# Nanobody mutations against a DUF4398 domain-containing protein

The target was a DUF4398 domain-containing protein from Ectothiorhodosinus mongolicus.

Target sequence: MTAPVQEMSNARQTIQAARDAGAKTHAPEMLEQAEQLLQQASQELEEGDYISARNSALKAKQEAIQARQNALQKKQNE

Starting nanobody, numbered sequentially along the chain: QVQLVETGGGLVQPGGSLRLSCTASGFTFSNKIMTWYRQAPGKQRELVAVIFSRSGKTNYTDSVRGRFTISRDNTKNMVYLQMNSLKPEDTAVYYCNVFLDDSWGQGTQVTVSS

Computed backbone of the complex, before any changes:
Amino acid sequence: MTAPVQEMSNARQTIQAARDAGAKTHAPEMLEQAEQLLQQASQELEEGDYISARNSALKAKQEAIQARQNALQKKQNE
Amino acid sequence: QVQLVETGGGLVQPGGSLRLSCTASGFTFSNKIMTWYRQAPGKQRELVAVIFSRSGKTNYTDSVRGRFTISRDNTKNMVYLQMNSLKPEDTAVYYCNVFLDDSWGQGTQVTVSS
């Protein structure tokens, strides 16, 4: 299996989009979980565990998508 | 602090070539995975190429595979992107980046046009 560099890059960009939407204020626990999952993916990449790194990156992206949606919904209701 | 300076962009005709350079400072360069991204107007930055520190293995997005080559020089803290067979769709600002880092340089503009 090849290193999941695209999946990890996508997760980082999605986390940034969540921050830009205000997730640090409006969905901080989801944002923190996304960041921890990407950190886990980075550690798994260094260990050569590419299957786990890919799975962690995909989970990080999903958490960041949800954090972004919650932040946007919160701003819309303000 | 991570500092990245991209150079080598310019205006080039379709089918032409350019070589981009990235000077890196403020971190231990030799053990970092280095990348090139690009951003066309109105689009998000997209990953173009990756070069690993230990293995030297490279990875490319499909649209540039076979045309672009990423390389590095750990003695000079430099990353390069050789771009051959350039197409109008390659027009973008190109950025080098430490993989997963959120520090960005100004980038260098590449314009492919007749």
């Amino acid at each position: 299996m090849t290193a999941p560099v695209q999946e990890m890059s996508n997760a980082r960009q999605t986390i940034q989009a969540a921050r830009d939407a205000g997730a640090k204020t409006h969905a901080p626990e989801m944002l923190e979980q996304a960041e921890q999952l990407l950190q886990q993916a980075s550690q798994e990449l260094e260990e050569g565990d590419y299957i786990s790194a890919r799975n962690s990156a995909l989970k990080a992206k999903q958490e960041a998508i949800q954090a972004r949606q919650n932040a946007l919904q919160k701003k819309q209701n303000e | 602090q991570v500092q990245l300076v991209e150079t080598g962009g310019g205006l080039v005709q379709p089918g032409g070539s350019l070589r981009l350079s990235c000077t890196a400072s403020g971190f231990t360069f030799s053990n970092k995975i280095m990348t090139w991204y690009r951003q066309a107007p109105g689009k998000q930055r997209e990953l173009v190429a990756v070069i690993f520190s230990r293995s030297g293995k490279t990875n490319y997005t499909d649209s540039v595979r076979g045309r672009f080559t990423i390389s590095r020089d750990n003695t000079k803290n430099m990353v390069y992107l050789q771009m051959n067979s350039l197409k109008p769709e390659d027009t973008a600002v190109y950025y080098c980046n430490v993989f997963l880092d959120d520090s960005w340089g100004q980038g260098t503009q590449v314009t492919v046009s007749s």

All structures and binding effects described here were predicted by computer, not measured.

## CDR3 and the target helix bearing V5, M8 and R12

F99S was predicted to diminish binding sharply relative to the starting nanobody. In CDR3, F99 had rested against the target's V5 and M8, and with serine the complex could not be modelled with confidence. Replacing a large ring with a small polar group probably left this hydrophobic patch uncovered.

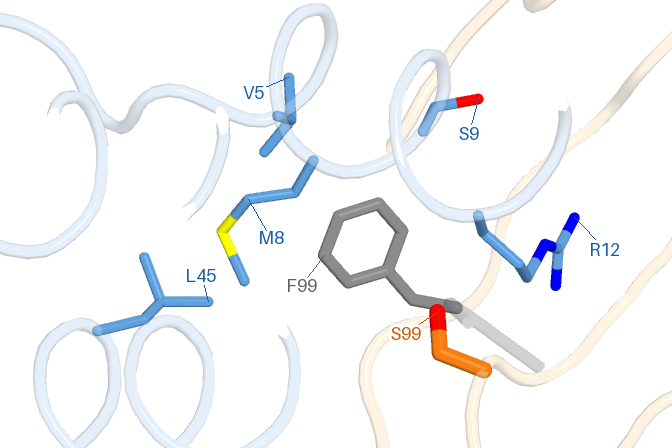
F99S laid onto the earlier design's pose near target V5, M8 and L45, with the old side chain gray, the new one orange and target residues blue. The close-ups each come from a single predicted structure, whose polar contacts are dashed; a bond that most other predictions lack is treated as absent in the text.

Next door, L100I was predicted to diminish binding. Leucine had touched target M8 and R12, whereas isoleucine touched M8 and L38. Elsewhere, binder N59 left target V5, while binder Q44, F99 and D102 gained contacts with target Q13, L45 and R19, respectively. Those additions did not translate into a better design. Isoleucine branches closer to the backbone than leucine, so shape may have mattered here as well as hydrophobicity.

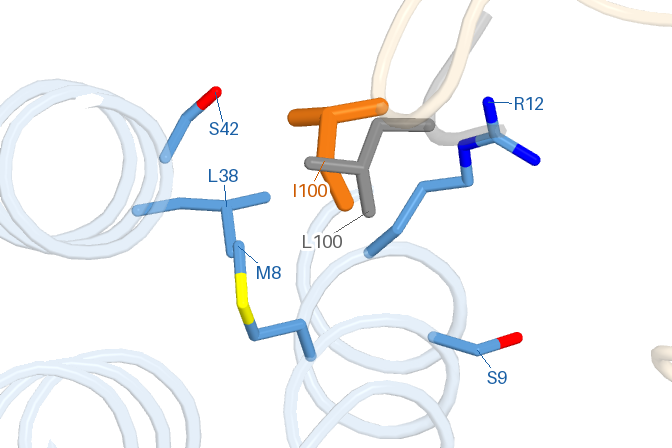
L100I beside target M8, R12 and L38.

A large drop in binding was predicted for L100R. Leucine's contacts with target M8 and R12 gave way to a complex with no reliable arrangement. Arginine would have brought a positive charge close to both the nonpolar M8 and the positive R12, a likely mismatch on each side.

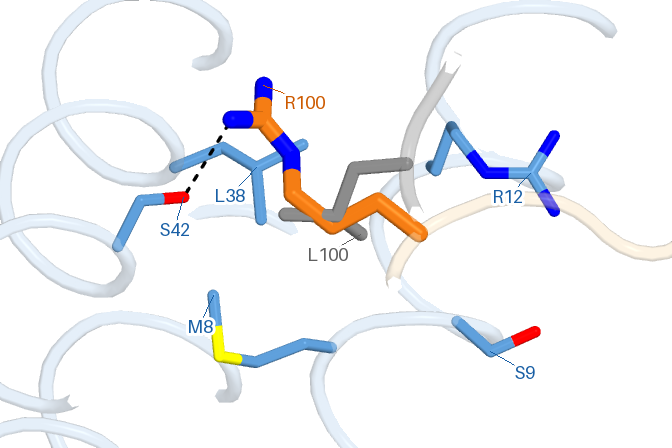
L100R with target M8, R12 and L38.

D101L left predicted binding about the same. The backbone of binder D101 had hydrogen-bonded to target R12, but leucine made no lasting contact. Meanwhile, binder F99 reached target L45 and binder D102 met target Q16. The aspartate side chain appeared dispensable, and the starting nanobody remained the best design so far.

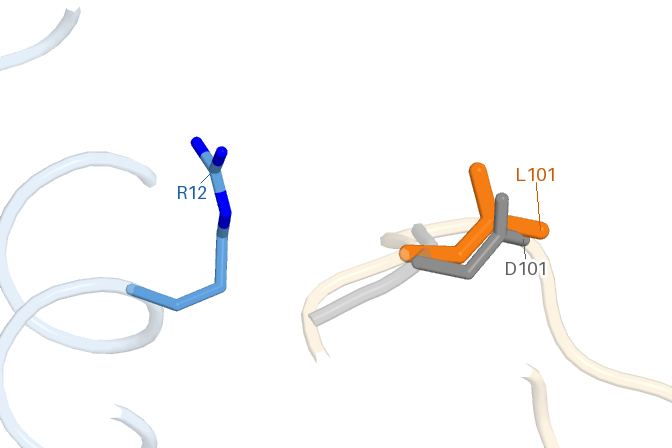
D101L near target R12.

L100W was predicted to diminish binding greatly. Where leucine had fitted against target M8 and R12, tryptophan yielded no trustworthy model of the complex. Its double ring was probably too bulky. Together with the isoleucine and arginine designs, this suggested a site that suited a nonpolar side chain of leucine's size and shape.

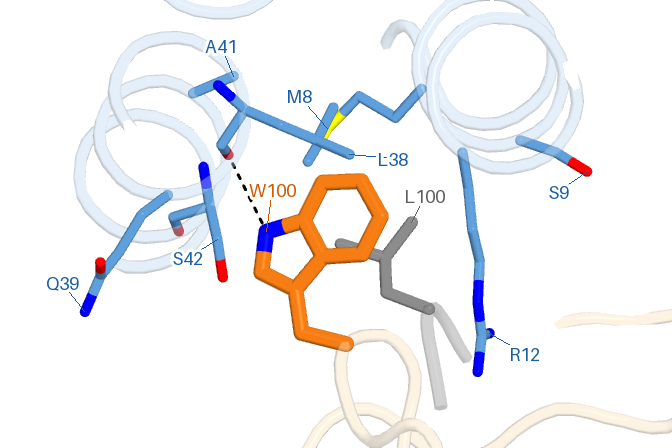
L100W among target M8, R12, L38 and S42.

## CDR2 and the patch around target A3 and V5

For F52Y, the prediction was a steep loss of binding. The CDR2 residue F52 had lain against target A3, V5 and L45, and the tyrosine version could not be placed on the target with confidence. The only addition was a hydroxyl group, which may have crowded these nonpolar neighbors or been buried without a hydrogen-bonding partner.

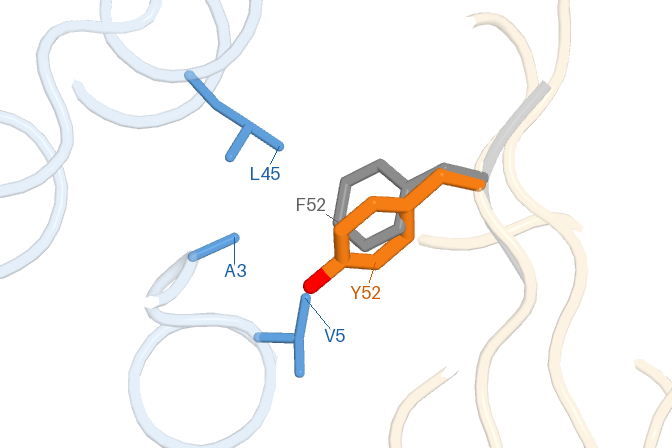
F52Y laid onto the earlier design's pose, with target A3, V5 and L45.

N59M was predicted to boost binding. Asparagine at this CDR2 position had touched target V5, while methionine covered A3 as well, and binder F99 gained a contact with target L45. A flexible, nonpolar side chain plausibly suited this small hydrophobic patch better than a polar amide. The mutation was carried forward in the best design so far.

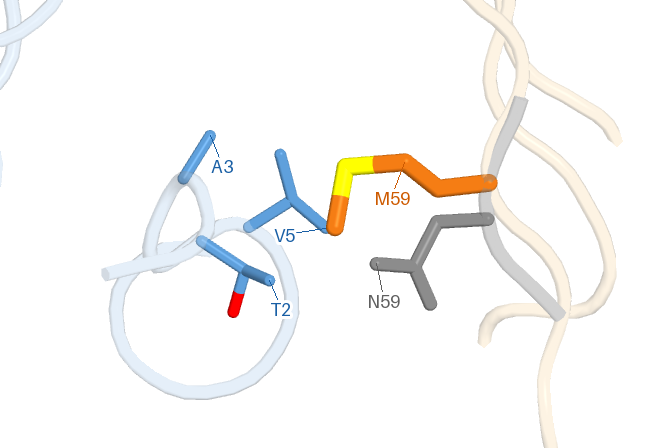
N59M next to target T2, A3 and V5.

## CDR3 around target R12

Added to the N59M design, N97F was predicted to diminish binding severely. Binder N97, at the base of CDR3, had formed a hydrogen bond with target R12, and phenylalanine left the binding arrangement uncertain. The ring could not supply that bond and needed much more room. Either could have accounted for the loss.

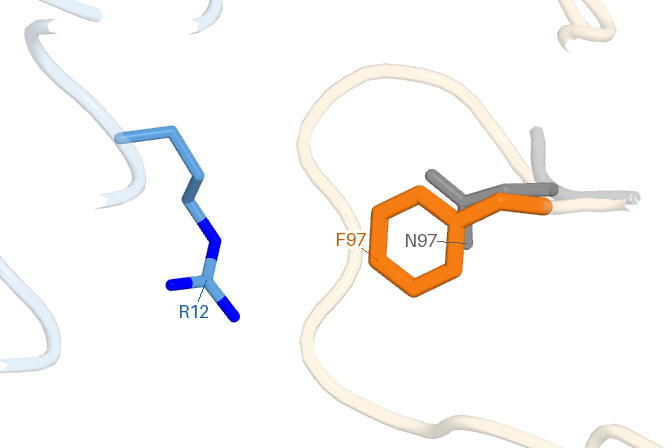
N97F near target R12.

Predicted binding hardly moved with D101S, and the mutation was not kept. Serine preserved the backbone hydrogen bond that aspartate had made to target R12, although a backbone bond from the binder's framework residue R45 to target Q13 disappeared. As with leucine, removing the negative charge at position 101 seemed to cost little.

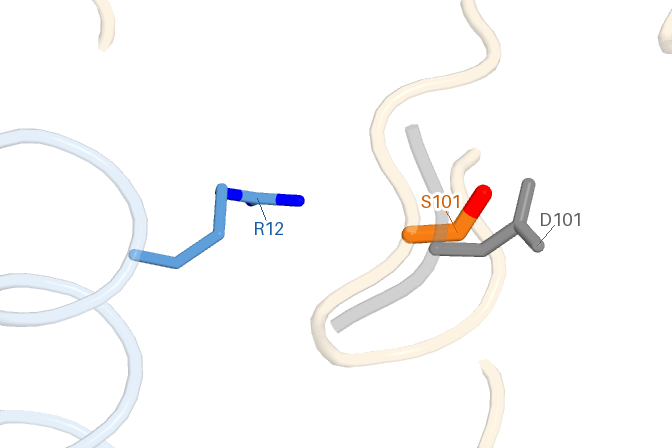
D101S near target R12.

## CDR2, from target V5 to E46

M59F was predicted to bind about as well as the best design so far. Phenylalanine held on to target V5 but gave up methionine's contact with A3. Binder L100 picked up target L38, and binder R45 lost its backbone bond to target Q13. Position 59 appeared to accept nonpolar side chains of quite different shapes, and methionine stayed.

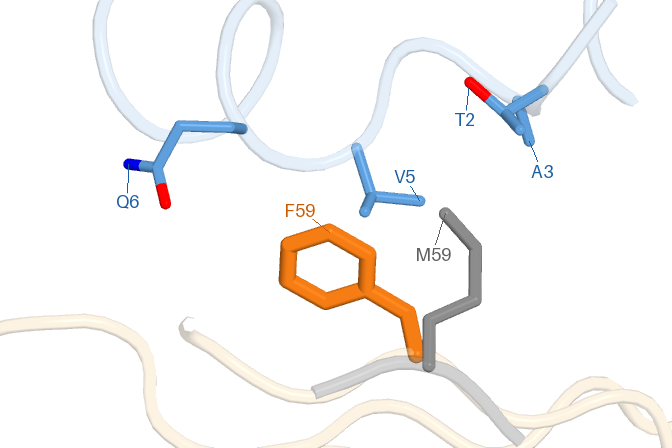
M59F beside target A3, V5 and Q6.

R54Y was predicted to diminish binding. Arginine in CDR2 had only grazed target E46, and tyrosine found no consistent partner. Binder L100 gained a backbone hydrogen bond to target R12, while binder R45 lost its bond to target Q13. These contacts did not clearly explain the result, though removing a positive charge near the acidic E46 may have contributed.

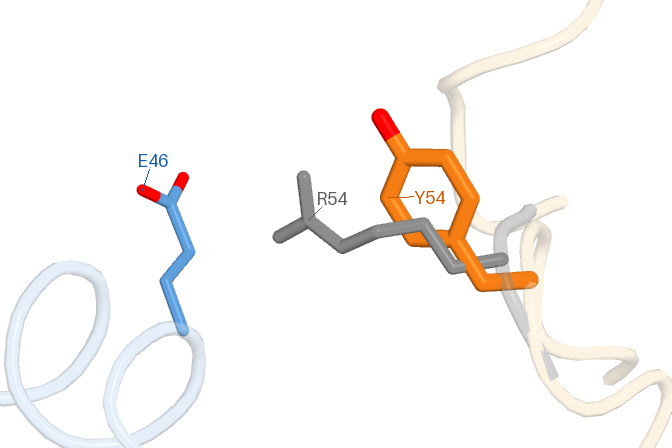
R54Y near target E46.

A boost in binding was predicted for F52L. Phenylalanine had touched target A3, V5 and L45, whereas leucine touched only L45. Around it, however, binder I33 in CDR1 settled against target E46, and binder S53 hydrogen-bonded to E46 through its backbone and side chain. Binder R45 lost its bond to target Q13, and binder L47 left target Q6.

The smaller side chain, still nonpolar, may have let the loop approach E46 more closely, so that the benefit came through its neighbors. F52L joined N59M in the best design so far.

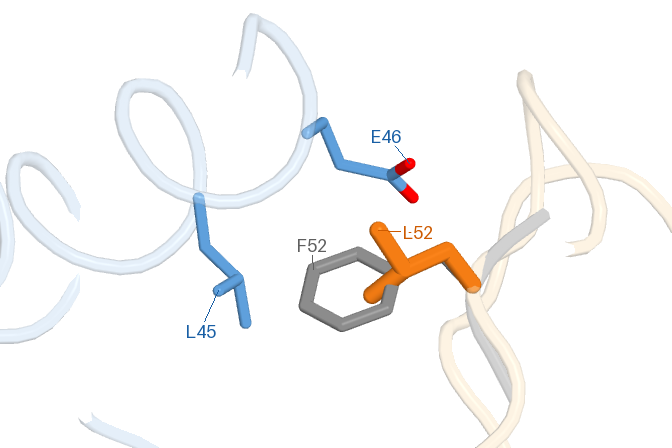
F52L with target L45 and E46, the old binder laid onto the new pose.

On that new background, L52R was predicted to diminish binding markedly. Arginine traded leucine's nonpolar contact with target L45 for hydrogen bonds to the L45 backbone and to target Y50. Binder R45 regained its bond to target Q13, but binder I33 and S53 lost their hold on target E46. The new bonds apparently could not make up for this. As with tyrosine, a long side chain with a polar tip seemed poorly suited to position 52.

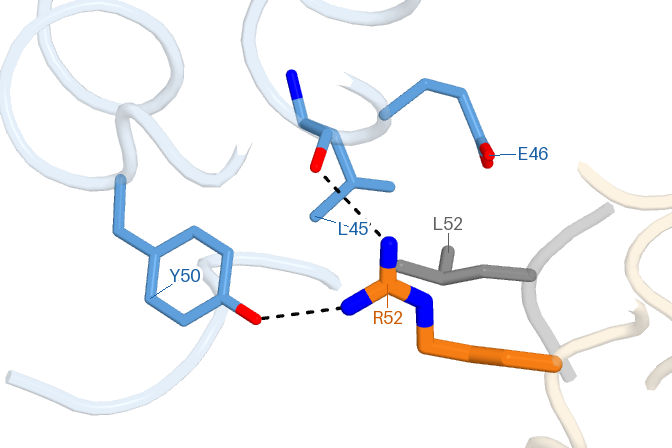
L52R among target L45, E46 and Y50.

V50T made no appreciable difference to predicted binding, so valine was retained. Threonine at this CDR2 position leaned on target V5 just as valine had. The two residues have nearly the same branched shape, which probably preserved the fit despite the added hydroxyl.

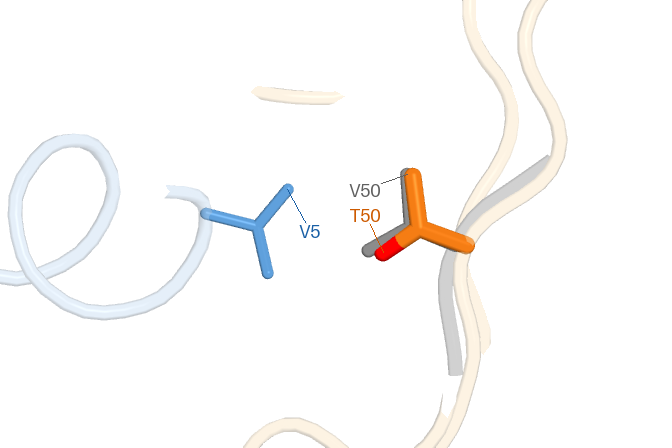
V50T against target V5.

V50E was predicted to diminish binding drastically. Valine's contact with target V5 was replaced by a complex too uncertain to interpret. Glutamate is longer and charged, and burying it against a hydrophobic side chain would be costly. The position seemed to tolerate mild polarity in a compact residue, but not this combination of length and charge.

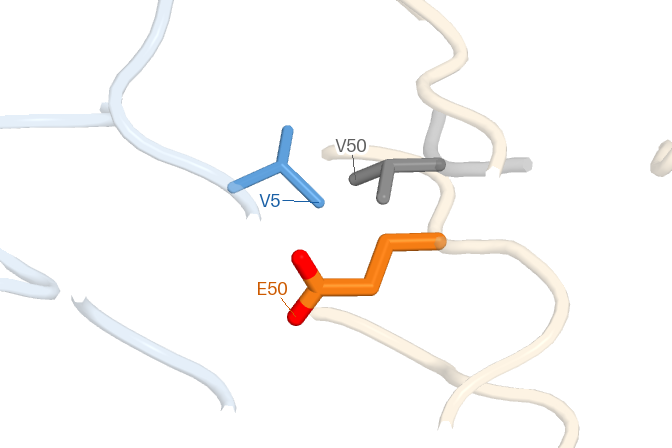
V50E near target V5.

With S53T, predicted binding fell. Serine in CDR2 had hydrogen-bonded to target E46, but threonine kept no stable contact, and the neighboring R54 lost its backbone bond to E46 too. Binder F99 shifted from target V5 and L45 toward R12, while binder I33 and L47 gained contacts with target S42 and S9, respectively. Threonine also carries a hydroxyl, so its extra methyl group probably disturbed the loop geometry needed to engage E46.

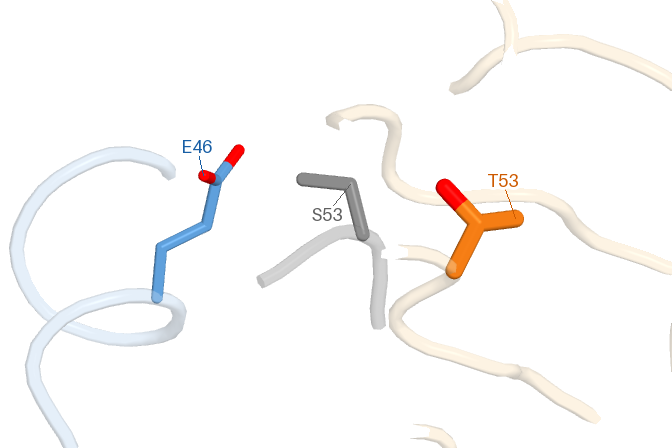
S53T near target E46.

## CDR3 between target R12 and L45

D101P was predicted to leave binding essentially unchanged and was not adopted. Proline lacked aspartate's backbone bond to target R12, but the backbones of binder V98 and F99 bonded to R12 instead. F99 also moved against R12 and away from target V5 and L45, and binder L100 left target M8. The loop seemed able to compensate by rearranging, though the contacts did not explain why F99's shift was tolerated here when a similar one accompanied a loss with S53T.

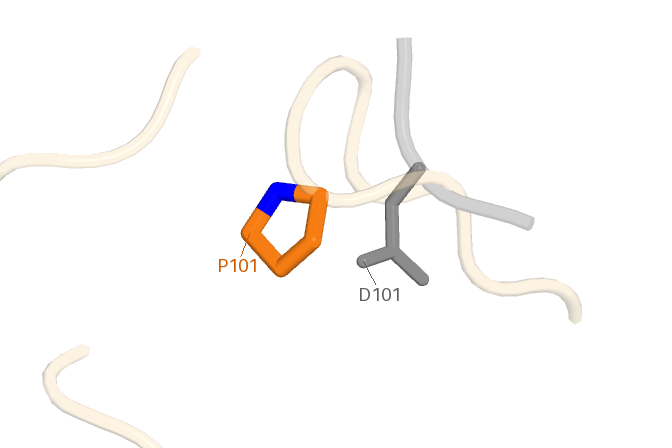
D101P, with no target residue close enough to be drawn.

F99Y was predicted to diminish binding substantially. Phenylalanine had spanned target V5, M8 and L45, but tyrosine retained only M8. Its hydroxyl probably fitted badly in this nonpolar site and displaced the ring. Serine had also fared poorly here, suggesting that the position needed both bulk and a fully hydrophobic side chain.

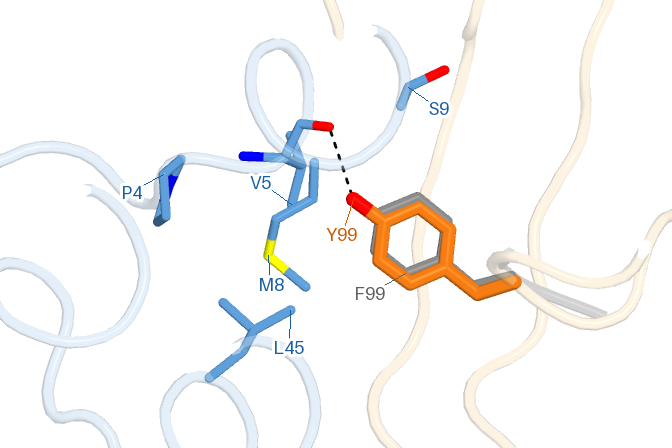
F99Y among target V5, M8 and L45.

## The resulting design and what the target favors

The best design overall carried N59M and F52L. It was predicted to bind better than the starting nanobody, and its interface was modelled with moderate confidence.

Final sequence: QVQLVETGGGLVQPGGSLRLSCTASGFTFSNKIMTWYRQAPGKQRELVAVILSRSGKTMYTDSVRGRFTISRDNTKNMVYLQMNSLKPEDTAVYYCNVFLDDSWGQGTQVTVSS

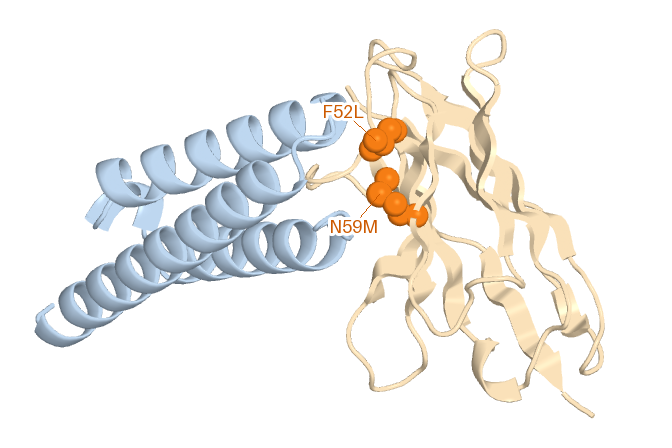
The whole final complex, with the target pale blue, the binder pale orange and the side chains that differ from the start shown as orange spheres.

The predictions favored close nonpolar coverage of target A3, V5, M8, L38 and L45. On the binder, this meant phenylalanine at 99 against V5, M8 and L45, and leucine at 100 against M8 and L38. Position 50 called for a compact valine or threonine beside V5, and position 59 for a hydrophobic methionine or phenylalanine. At 52, leucine against target L45 was preferred to the larger residues tried.

Polar contacts bordered this core. Around target E46, the predictions favored binder S53 and R54, supported by I33. Near target R12, binder N97 was preferable to phenylalanine, although its hydrogen bond was not among the final contacts. Position 101 was permissive, with leucine, serine and proline each about as good as aspartate. The final model also paired binder Y37 with target S9, binder L47 with target V5 and binder K57 with target Y50, and placed binder D102 in a salt bridge with target R12. Those binder positions, like I33, were never mutated, so their importance remained untested.

The predictions argued against charged side chains at binder positions 50, 52 and 100, tyrosine at 52, 54 and 99, serine at 99, and large rings at 97 and 100. Even modest changes in branching, such as isoleucine at 100 or threonine at 53, were disfavored. Overall, they favored well-fitting nonpolar side chains over the target's hydrophobic patch, with CDR2 left free to hydrogen-bond to E46.